# Antibody side chains at the surface of a DUF951 protein

A tryptophan on a β-strand marked the site where both antibody chains met their target, a DUF951 domain-containing protein from Bacillota. The structures and binding effects described here were computed, and however plausible, none was measured.

Target sequence: MPIKFEIGDVVELKKNHPCGGNTFEIMRIGMDFRIKCFTCDKQLWIERAELERRLKKHISKDEAKK

Starting antibody Fv: VH: QVQLVQSGAEVKKPGSSVKVSCKASGGSFSTHYIHWVRQAPGQGLEWMGGIYPGFGVTDYNQRFKGRVTITADESTSTAYMELSSLRSEDTAVYYCARGGDYKELDSVFVYWGQGTLVTVSS VL: DIVMTQTPLSLSVTPGQPASISCRSSQSLLDIYGNNDLHWYLQKPGQSPQLLIYFASNRFSGVPDRFSGSGSGTDFTLKISRVEAEDVGVYYCMQDLQPPRTFGQGTKLEIK

Modelled complex:
Amino acid sequence: MPIKFEIGDVVELKKNHPCGGNTFEIMRIGMDFRIKCFTCDKQLWIERAELERRLKKHISKDEAKK
Amino acid sequence: QVQLVQSGAEVKKPGSSVKVSCKASGGSFSTHYIHWVRQAPGQGLEWMGGIYPGFGVTDYNQRFKGRVTITADESTSTAYMELSSLRSEDTAVYYCARGGDYKELDSVFVYWGQGTLVTVSS
Amino acid sequence: DIVMTQTPLSLSVTPGQPASISCRSSQSLLDIYGNNDLHWYLQKPGQSPQLLIYFASNRFSGVPDRFSGSGSGTDFTLKISRVEAEDVGVYYCMQDLQPPRTFGQGTKLEIK
């Protein structure tokens, strides 16, 4: 079963962003995801398959709102 | 000052490949997307794809997937676009472009290379 | 793919007169933070494109005040209040909401 992502979900990825951060908010979903680094607010695009390969932790948008 | 300098014009035969370089200077290379945009003679602009060197991700226009490979060399601050199986329709000026220095300008094309004419003719 | 439609495709303007270029998208360009991911570029004859307006209405540094952008959702407009000779070229809108990034067909501005 494919992982179900929603806009606003948070992902922790295996590879750090160059700023040192490793958590990202999902901004847009499709074949490619637009994600935003929580540490520096840099936005970038990543293919779904690559996002899934790098995924360490997936936090639903409801849980991430704390 | 950020500058993008591209390799020179090329003439290619159908079925061959071309690799255009884009050397960036005057800024951080690894933390900005380098995008490739082409323009056939007398036509509009077409986004081909981009690379974010420091995070190791690429994003391709599906129209070109399978024929285009975008790479980067952080040690030389140079991005490359390779287009294979060339056809006459691939005759165009190929531009590289980079986002701005501020985060709100990340995804807009602020800095442009001078363009590289690739002519595909038999 | 999001289709970007510009009108008119060309216009001829007397110096000092206003010009207006429309850009429509096949779907809303509002992102989840309420920003319109729509940008305007000018390509002067023989030159690379240059950024004019980002996020629908923000003038890029060094762009003259006579350029303004407006609109939201699917309908956007670039206005030049008083056209000058240096404004000749082709104007493109581009969406950056989702890949593939797509441009309008271009609007050629000429001086008559």

Numbering runs sequentially along each chain, and antibody residues are labelled VH or VL. Target Trp45 lay between Leu44 and Ile46. VH contacted this strand and the target loop from Lys15 to Pro18, while VL reached Trp45, Met27 and Arg28. Each candidate was made from, and compared with, the best design so far, called the baseline.

## 1. VL P99L

The mutation VL P99L, in CDR-L3, strengthened predicted binding. Leucine rested against target Asp32 and Trp45, as proline had. Elsewhere, VL Tyr33 gained contact with target Lys36, and VH Phe55 lost contact with target Leu13. The larger, more flexible leucine may have fitted the tryptophan ring better. This candidate became the baseline.

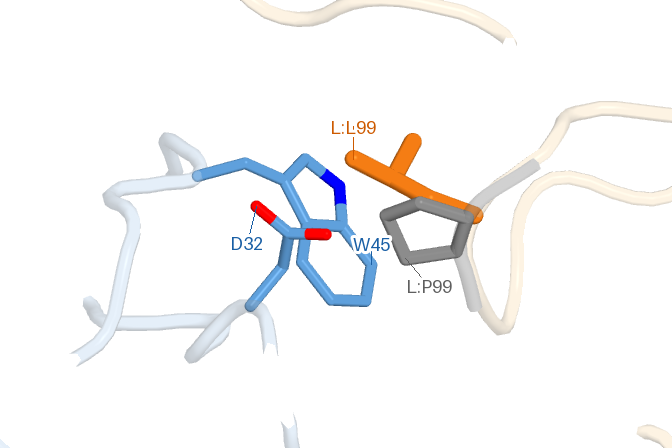
VL P99L beside target Asp32 and Trp45, with the old side chain gray, the new one orange and target residues blue. In every panel, a dashed line is a polar contact in that particular model; the text follows the consensus of the predictions, so the two can differ.

## 2. VH G56S

With VH G56S in CDR-H2, predicted binding was about the same. Glycine and serine both hydrogen-bonded to target Arg54 through the backbone, so the added hydroxyl apparently contributed little. VH Phe55 regained its contact with target Leu13 without evident benefit. The mutation was not kept.

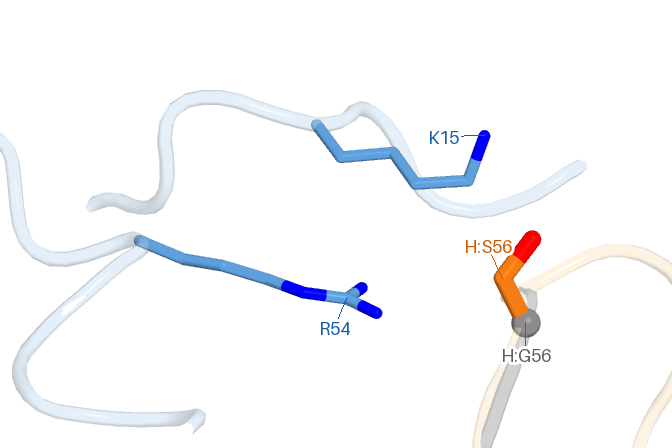
VH G56S near target Lys15 and Arg54.

## 3. VH Y52H and VH D106Y

Combining VH Y52H in CDR-H2 with VH D106Y in CDR-H3 made predicted binding much weaker. VH Tyr52 had hydrogen-bonded to target His17 and lain against His17, Pro18, Lys42 and Leu44, while VH Asp106 had formed a salt bridge with target Lys42. The candidate could not be placed reliably on the target. Disturbing two partners of one lysine may have been costly, but their shares could not be separated.

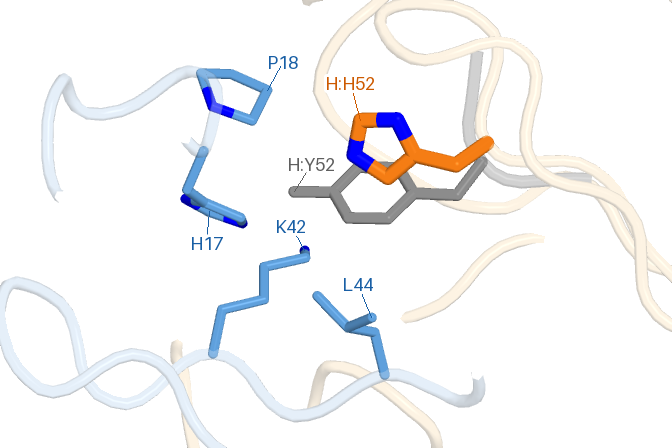
VH Y52H laid onto the baseline pose, with target His17, Pro18, Lys42 and Leu44.

## 4. VL D37N

VL D37N, in CDR-L1, left predicted binding essentially unchanged. The aspartate's salt bridge with target Arg34 became a hydrogen bond from asparagine. A neutral polar group of similar size seemed an adequate partner for this arginine. The baseline retained aspartate.

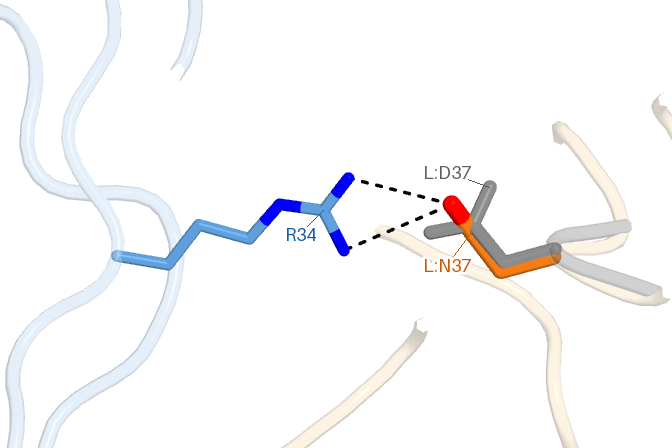
VL D37N next to target Arg34.

## 5. VH D59L and VL D37K

The candidate carrying VH D59L in CDR-H2 and VL D37K was predicted to bind more weakly. VH Leu59 touched target Trp45, as aspartate had, but VL Lys37 lost the bridge to target Arg34 and found no lasting partner. VL Ile32 also lost target Ile7 and Met27, and VL Tyr33 its hydrogen bond to target Glu25. A positive charge facing arginine may have displaced CDR-L1, although the leucine could have contributed. Neither mutation was kept.

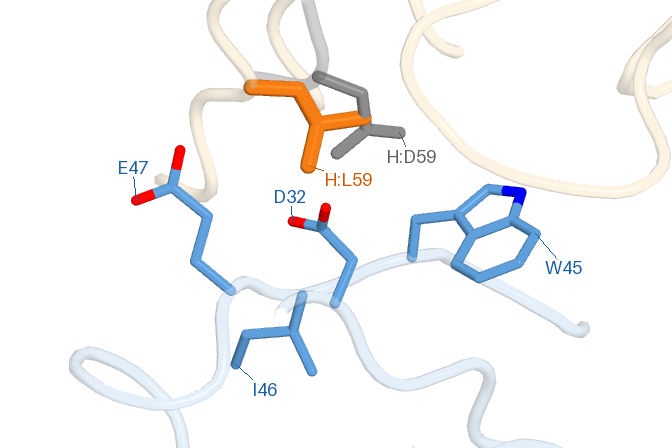
VH D59L among target Asp32, Trp45, Ile46 and Glu47.

## 6. VH F55N

VH F55N, in CDR-H2, greatly weakened predicted binding. The phenylalanine ring had nestled among target Phe24, Leu44 and the loop from Lys15 to Pro18, with its backbone hydrogen-bonded to target Arg54. No dependable model of the new complex emerged. A small, polar amide probably could not replace so broad a nonpolar surface.

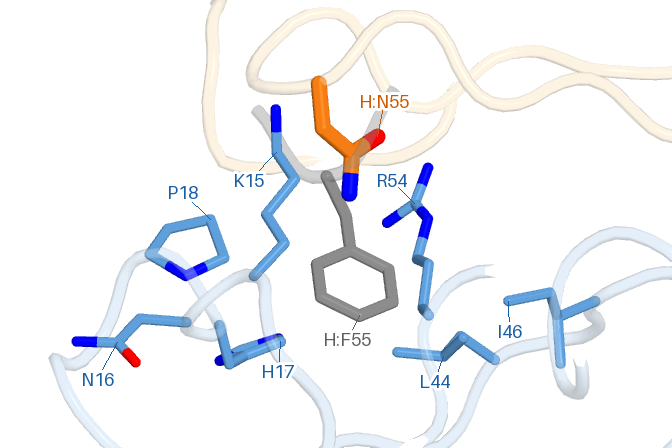
VH F55N superimposed on the baseline pose, with target Lys15 to Pro18, Leu44, Ile46 and Arg54.

## 7. VH F55Y and VH D106Y

When VH F55Y was paired with VH D106Y, predicted binding was far weaker. The new contacts were uncertain. Tyrosine preserved the ring at VH position 55 but added a hydroxyl that the pocket may not have accommodated. The second mutation removed the charge that had paired with target Lys42, so either could have caused the decline.

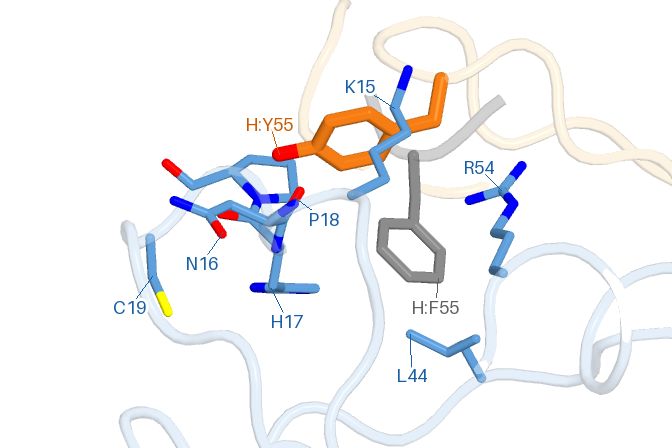
VH F55Y laid onto the baseline pose, with target Lys15 to Cys19, Leu44 and Arg54.

## 8. VH D106S and VL Y33D

VH D106S together with VL Y33D, in CDR-L1, gave much weaker predicted binding. VL Tyr33 had hydrogen-bonded to target Glu25 and Lys36 and leaned on Met27 and Lys36. Aspartate lacked that reach and might have repelled the glutamate, while VH Ser106 could not supply a salt bridge to target Lys42. Without a trustworthy pose, both explanations remained tentative.

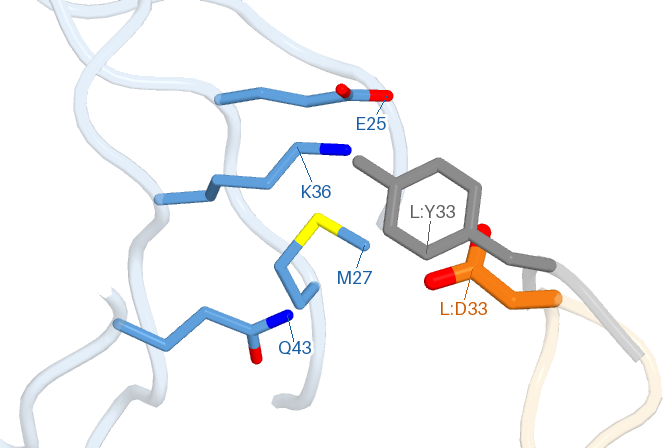
VL Y33D with target Glu25, Met27, Lys36 and Gln43.

## 9. VH F55L and VL Q98I

With VH F55L and the CDR-L3 mutation VL Q98I, predicted binding weakened sharply. The candidate's position on the target was unresolved. Leucine was nonpolar but lacked the flat ring that had fitted beside target His17 and Pro18, and isoleucine could not reproduce glutamine's hydrogen bond to target Arg28. Either loss, or both, may have mattered.

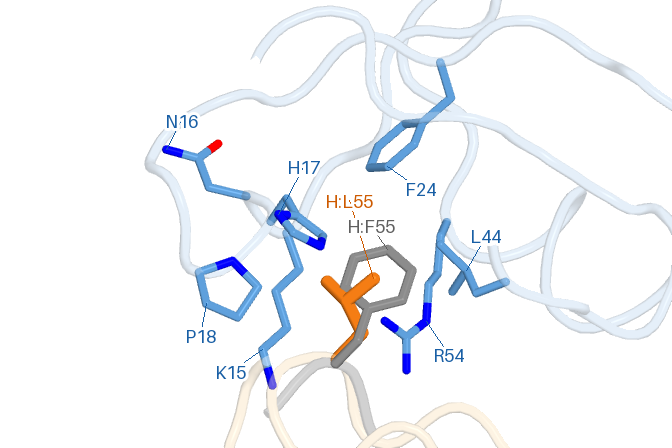
VH F55L amid target Lys15 to Pro18, Phe24, Leu44 and Arg54.

## 10. VH F55R and VH K103Y

Introducing VH F55R with VH K103Y, in CDR-H3, left predicted binding far weaker. Arginine brought positive charge to a position near target Lys15 and Arg54, and tyrosine removed the lysine that had formed a salt bridge with target Asp41. Both were plausible electrostatic penalties, but the model was too uncertain to show new contacts.

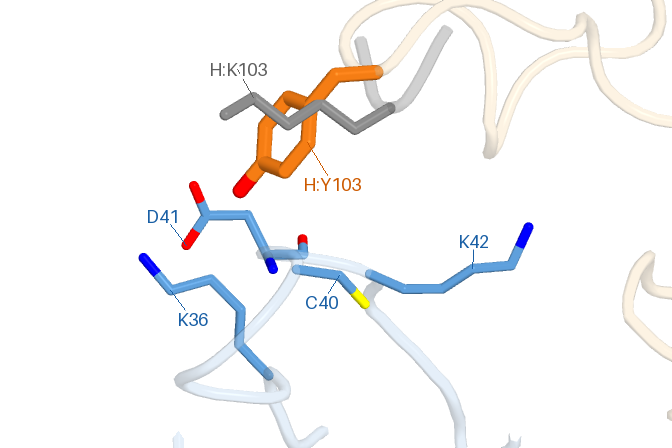
VH K103Y overlaid on the baseline pose, with target Lys36, Cys40, Asp41 and Lys42.

## 11. VH Y33F

VH Y33F, in CDR-H1, made little difference to predicted binding. Tyrosine had contacted target Leu44 and hydrogen-bonded to the backbone of Trp45, whereas phenylalanine only grazed them. VL also lost contacts with target Arg34 and Lys36. New hydrogen bonds may have compensated, linking VH Asp106 to target Gln43, VL Asp96 to target Trp45, and VL Leu97 to target Arg28. The baseline still carried only VL P99L.

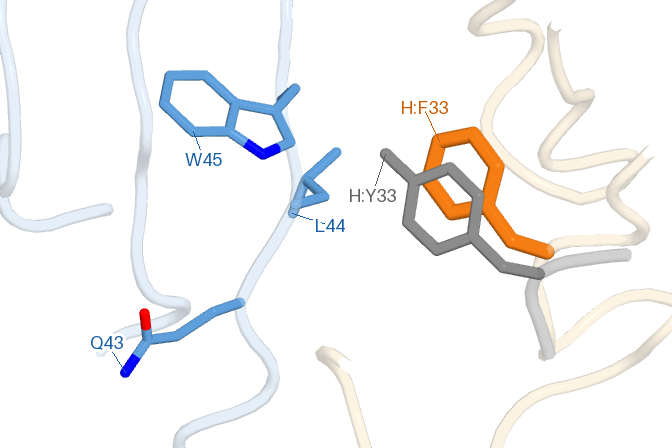
VH Y33F alongside target Gln43, Leu44 and Trp45.

## 12. VH V57I and VH G99E

VH V57I in CDR-H2 and VH G99E in CDR-H3 together produced stronger predicted binding. Isoleucine kept valine's contact with target Ile46 and also reached Leu44. Where glycine had lacked a steady partner, glutamate formed a salt bridge with target Lys42, and VH Asp106 gained a hydrogen bond to the backbone of target Gln43. Fuller nonpolar packing and charge pairing could each have helped. Both mutations entered the baseline.

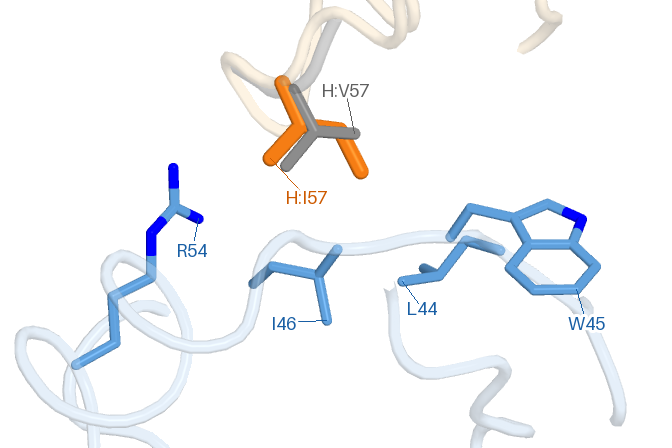
VH V57I near target Leu44, Trp45, Ile46 and Arg54.

## 13. VH G56D and VL R101K

The candidate with VH G56D and the CDR-L3 mutation VL R101K was predicted to bind more strongly. VH Asp56 preserved the backbone bond to target Arg54 and added a salt bridge with target Lys15, which serine could not have offered. VL Lys101, like the arginine before it, only brushed target Trp45. Elsewhere, VL Gln27 gained a hydrogen bond to target Arg28, and VH Ile57 lost contact with target Leu44. The new bridge was a plausible cause, although neither mutation was tested alone. Both were carried forward.

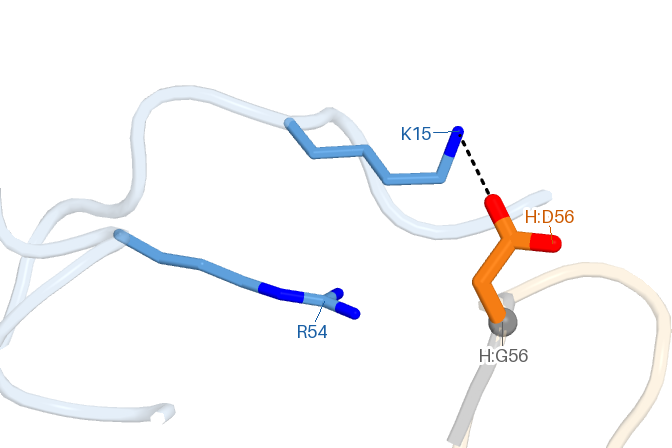
VH G56D beside target Lys15 and Arg54.

## 14. VH F55A

After VH F55A, predicted binding was much weaker. Alanine retained the backbone hydrogen bond to target Arg54 but lost all the ring's packing against Leu13, Phe24, Leu44 and the Lys15 to Pro18 loop. A new contact between VH Thr31 and target Pro18 did not make up for this. The result suggested that this position's value lay chiefly in its side chain.

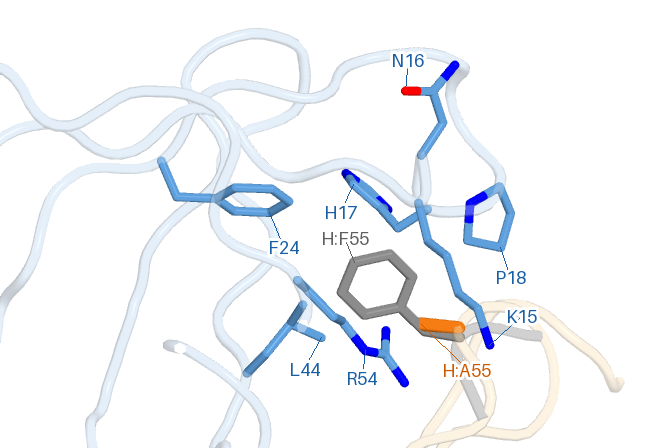
VH F55A with target Lys15 to Pro18, Phe24, Leu44 and Arg54.

## 15. VH E99W

VH E99W weakened predicted binding by a large margin. Tryptophan lay against target Lys42 and Gln43, but the salt bridge to Lys42 disappeared. So did the hydrogen bond from VH Asp106 to target Gln43 and the bridge from VL Asp96 to target Arg34. Bulk appeared to be a poor substitute for charge here, and may have shifted other parts of the interface.

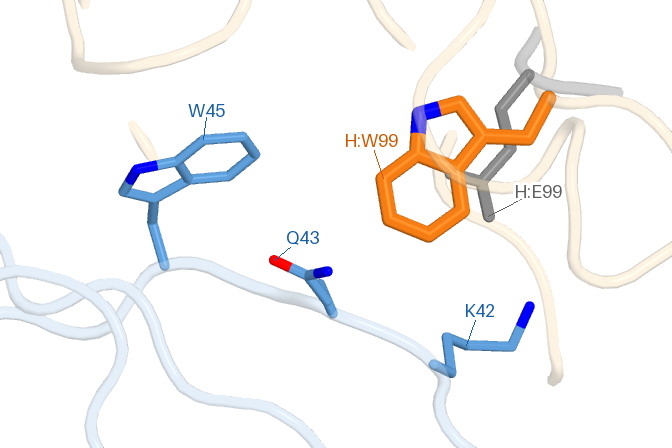
VH E99W next to target Lys42, Gln43 and Trp45.

## 16. VH Y52H and VH K103G

Pairing VH Y52H with VH K103G led to far weaker predicted binding. Histidine touched only target Pro18, giving up tyrosine's contacts with His17, Lys42 and Leu44, and glycine lost the bridge to target Asp41. Other contacts rearranged: VH Asp56 parted from target Lys15, while VL Asp31 and VL Asp37 paired with target Arg28. These new pairs apparently could not offset the losses, which could not be assigned to one mutation. The baseline stood.

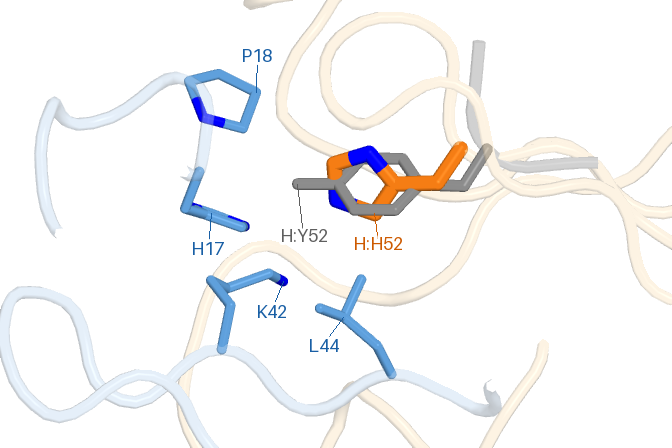
VH Y52H among target His17, Pro18, Lys42 and Leu44.

## The final design and the target's preferences

Candidate 13 was the best overall, with far stronger predicted binding than the start and a confidently modelled interface. It carried VH G56D, V57I and G99E, together with VL P99L and R101K.

Final sequence: VH: QVQLVQSGAEVKKPGSSVKVSCKASGGSFSTHYIHWVRQAPGQGLEWMGGIYPGFDITDYNQRFKGRVTITADESTSTAYMELSSLRSEDTAVYYCAREGDYKELDSVFVYWGQGTLVTVSS VL: DIVMTQTPLSLSVTPGQPASISCRSSQSLLDIYGNNDLHWYLQKPGQSPQLLIYFASNRFSGVPDRFSGSGSGTDFTLKISRVEAEDVGVYYCMQDLQLPKTFGQGTKLEIK

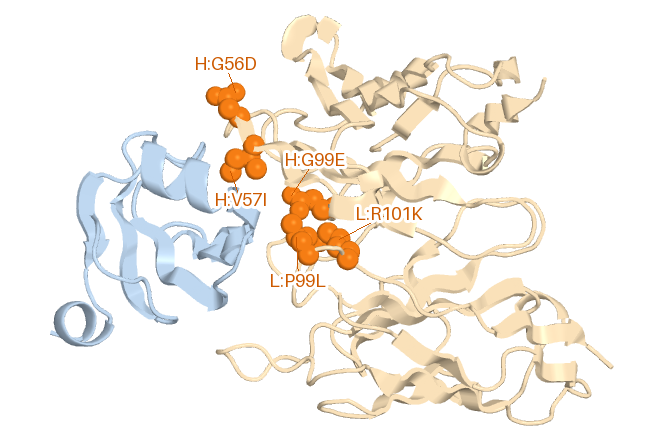
The whole final complex, with the target pale blue, the antibody pale orange and side chains that differ from the start as orange spheres.

The predictions favored a nonpolar core, most clearly phenylalanine at VH 55, set between the target's Lys15 to Pro18 loop and Leu44. Leucine was preferred to proline at VL 99, against target Trp45. Around this core, acidic residues at VH 56 and VH 99 matched target Lys15 and Lys42, and isoleucine at VH 57 covered target Ile46, although each of these three arrived in a double mutant.

Paired mutations also argued, less directly, for keeping the tyrosines at VH 52 and VL 33, lysine at VH 103, aspartate at VH 106 and glutamine at VL 98. Phenylalanine at VH 33 and asparagine at VL 37 were tolerated without gain. The choices to avoid, by these predictions, were a small or polar side chain at VH 55, a bulky aromatic in place of the acid at VH 99 and, more tentatively, a positive charge at VL 37 facing target Arg34.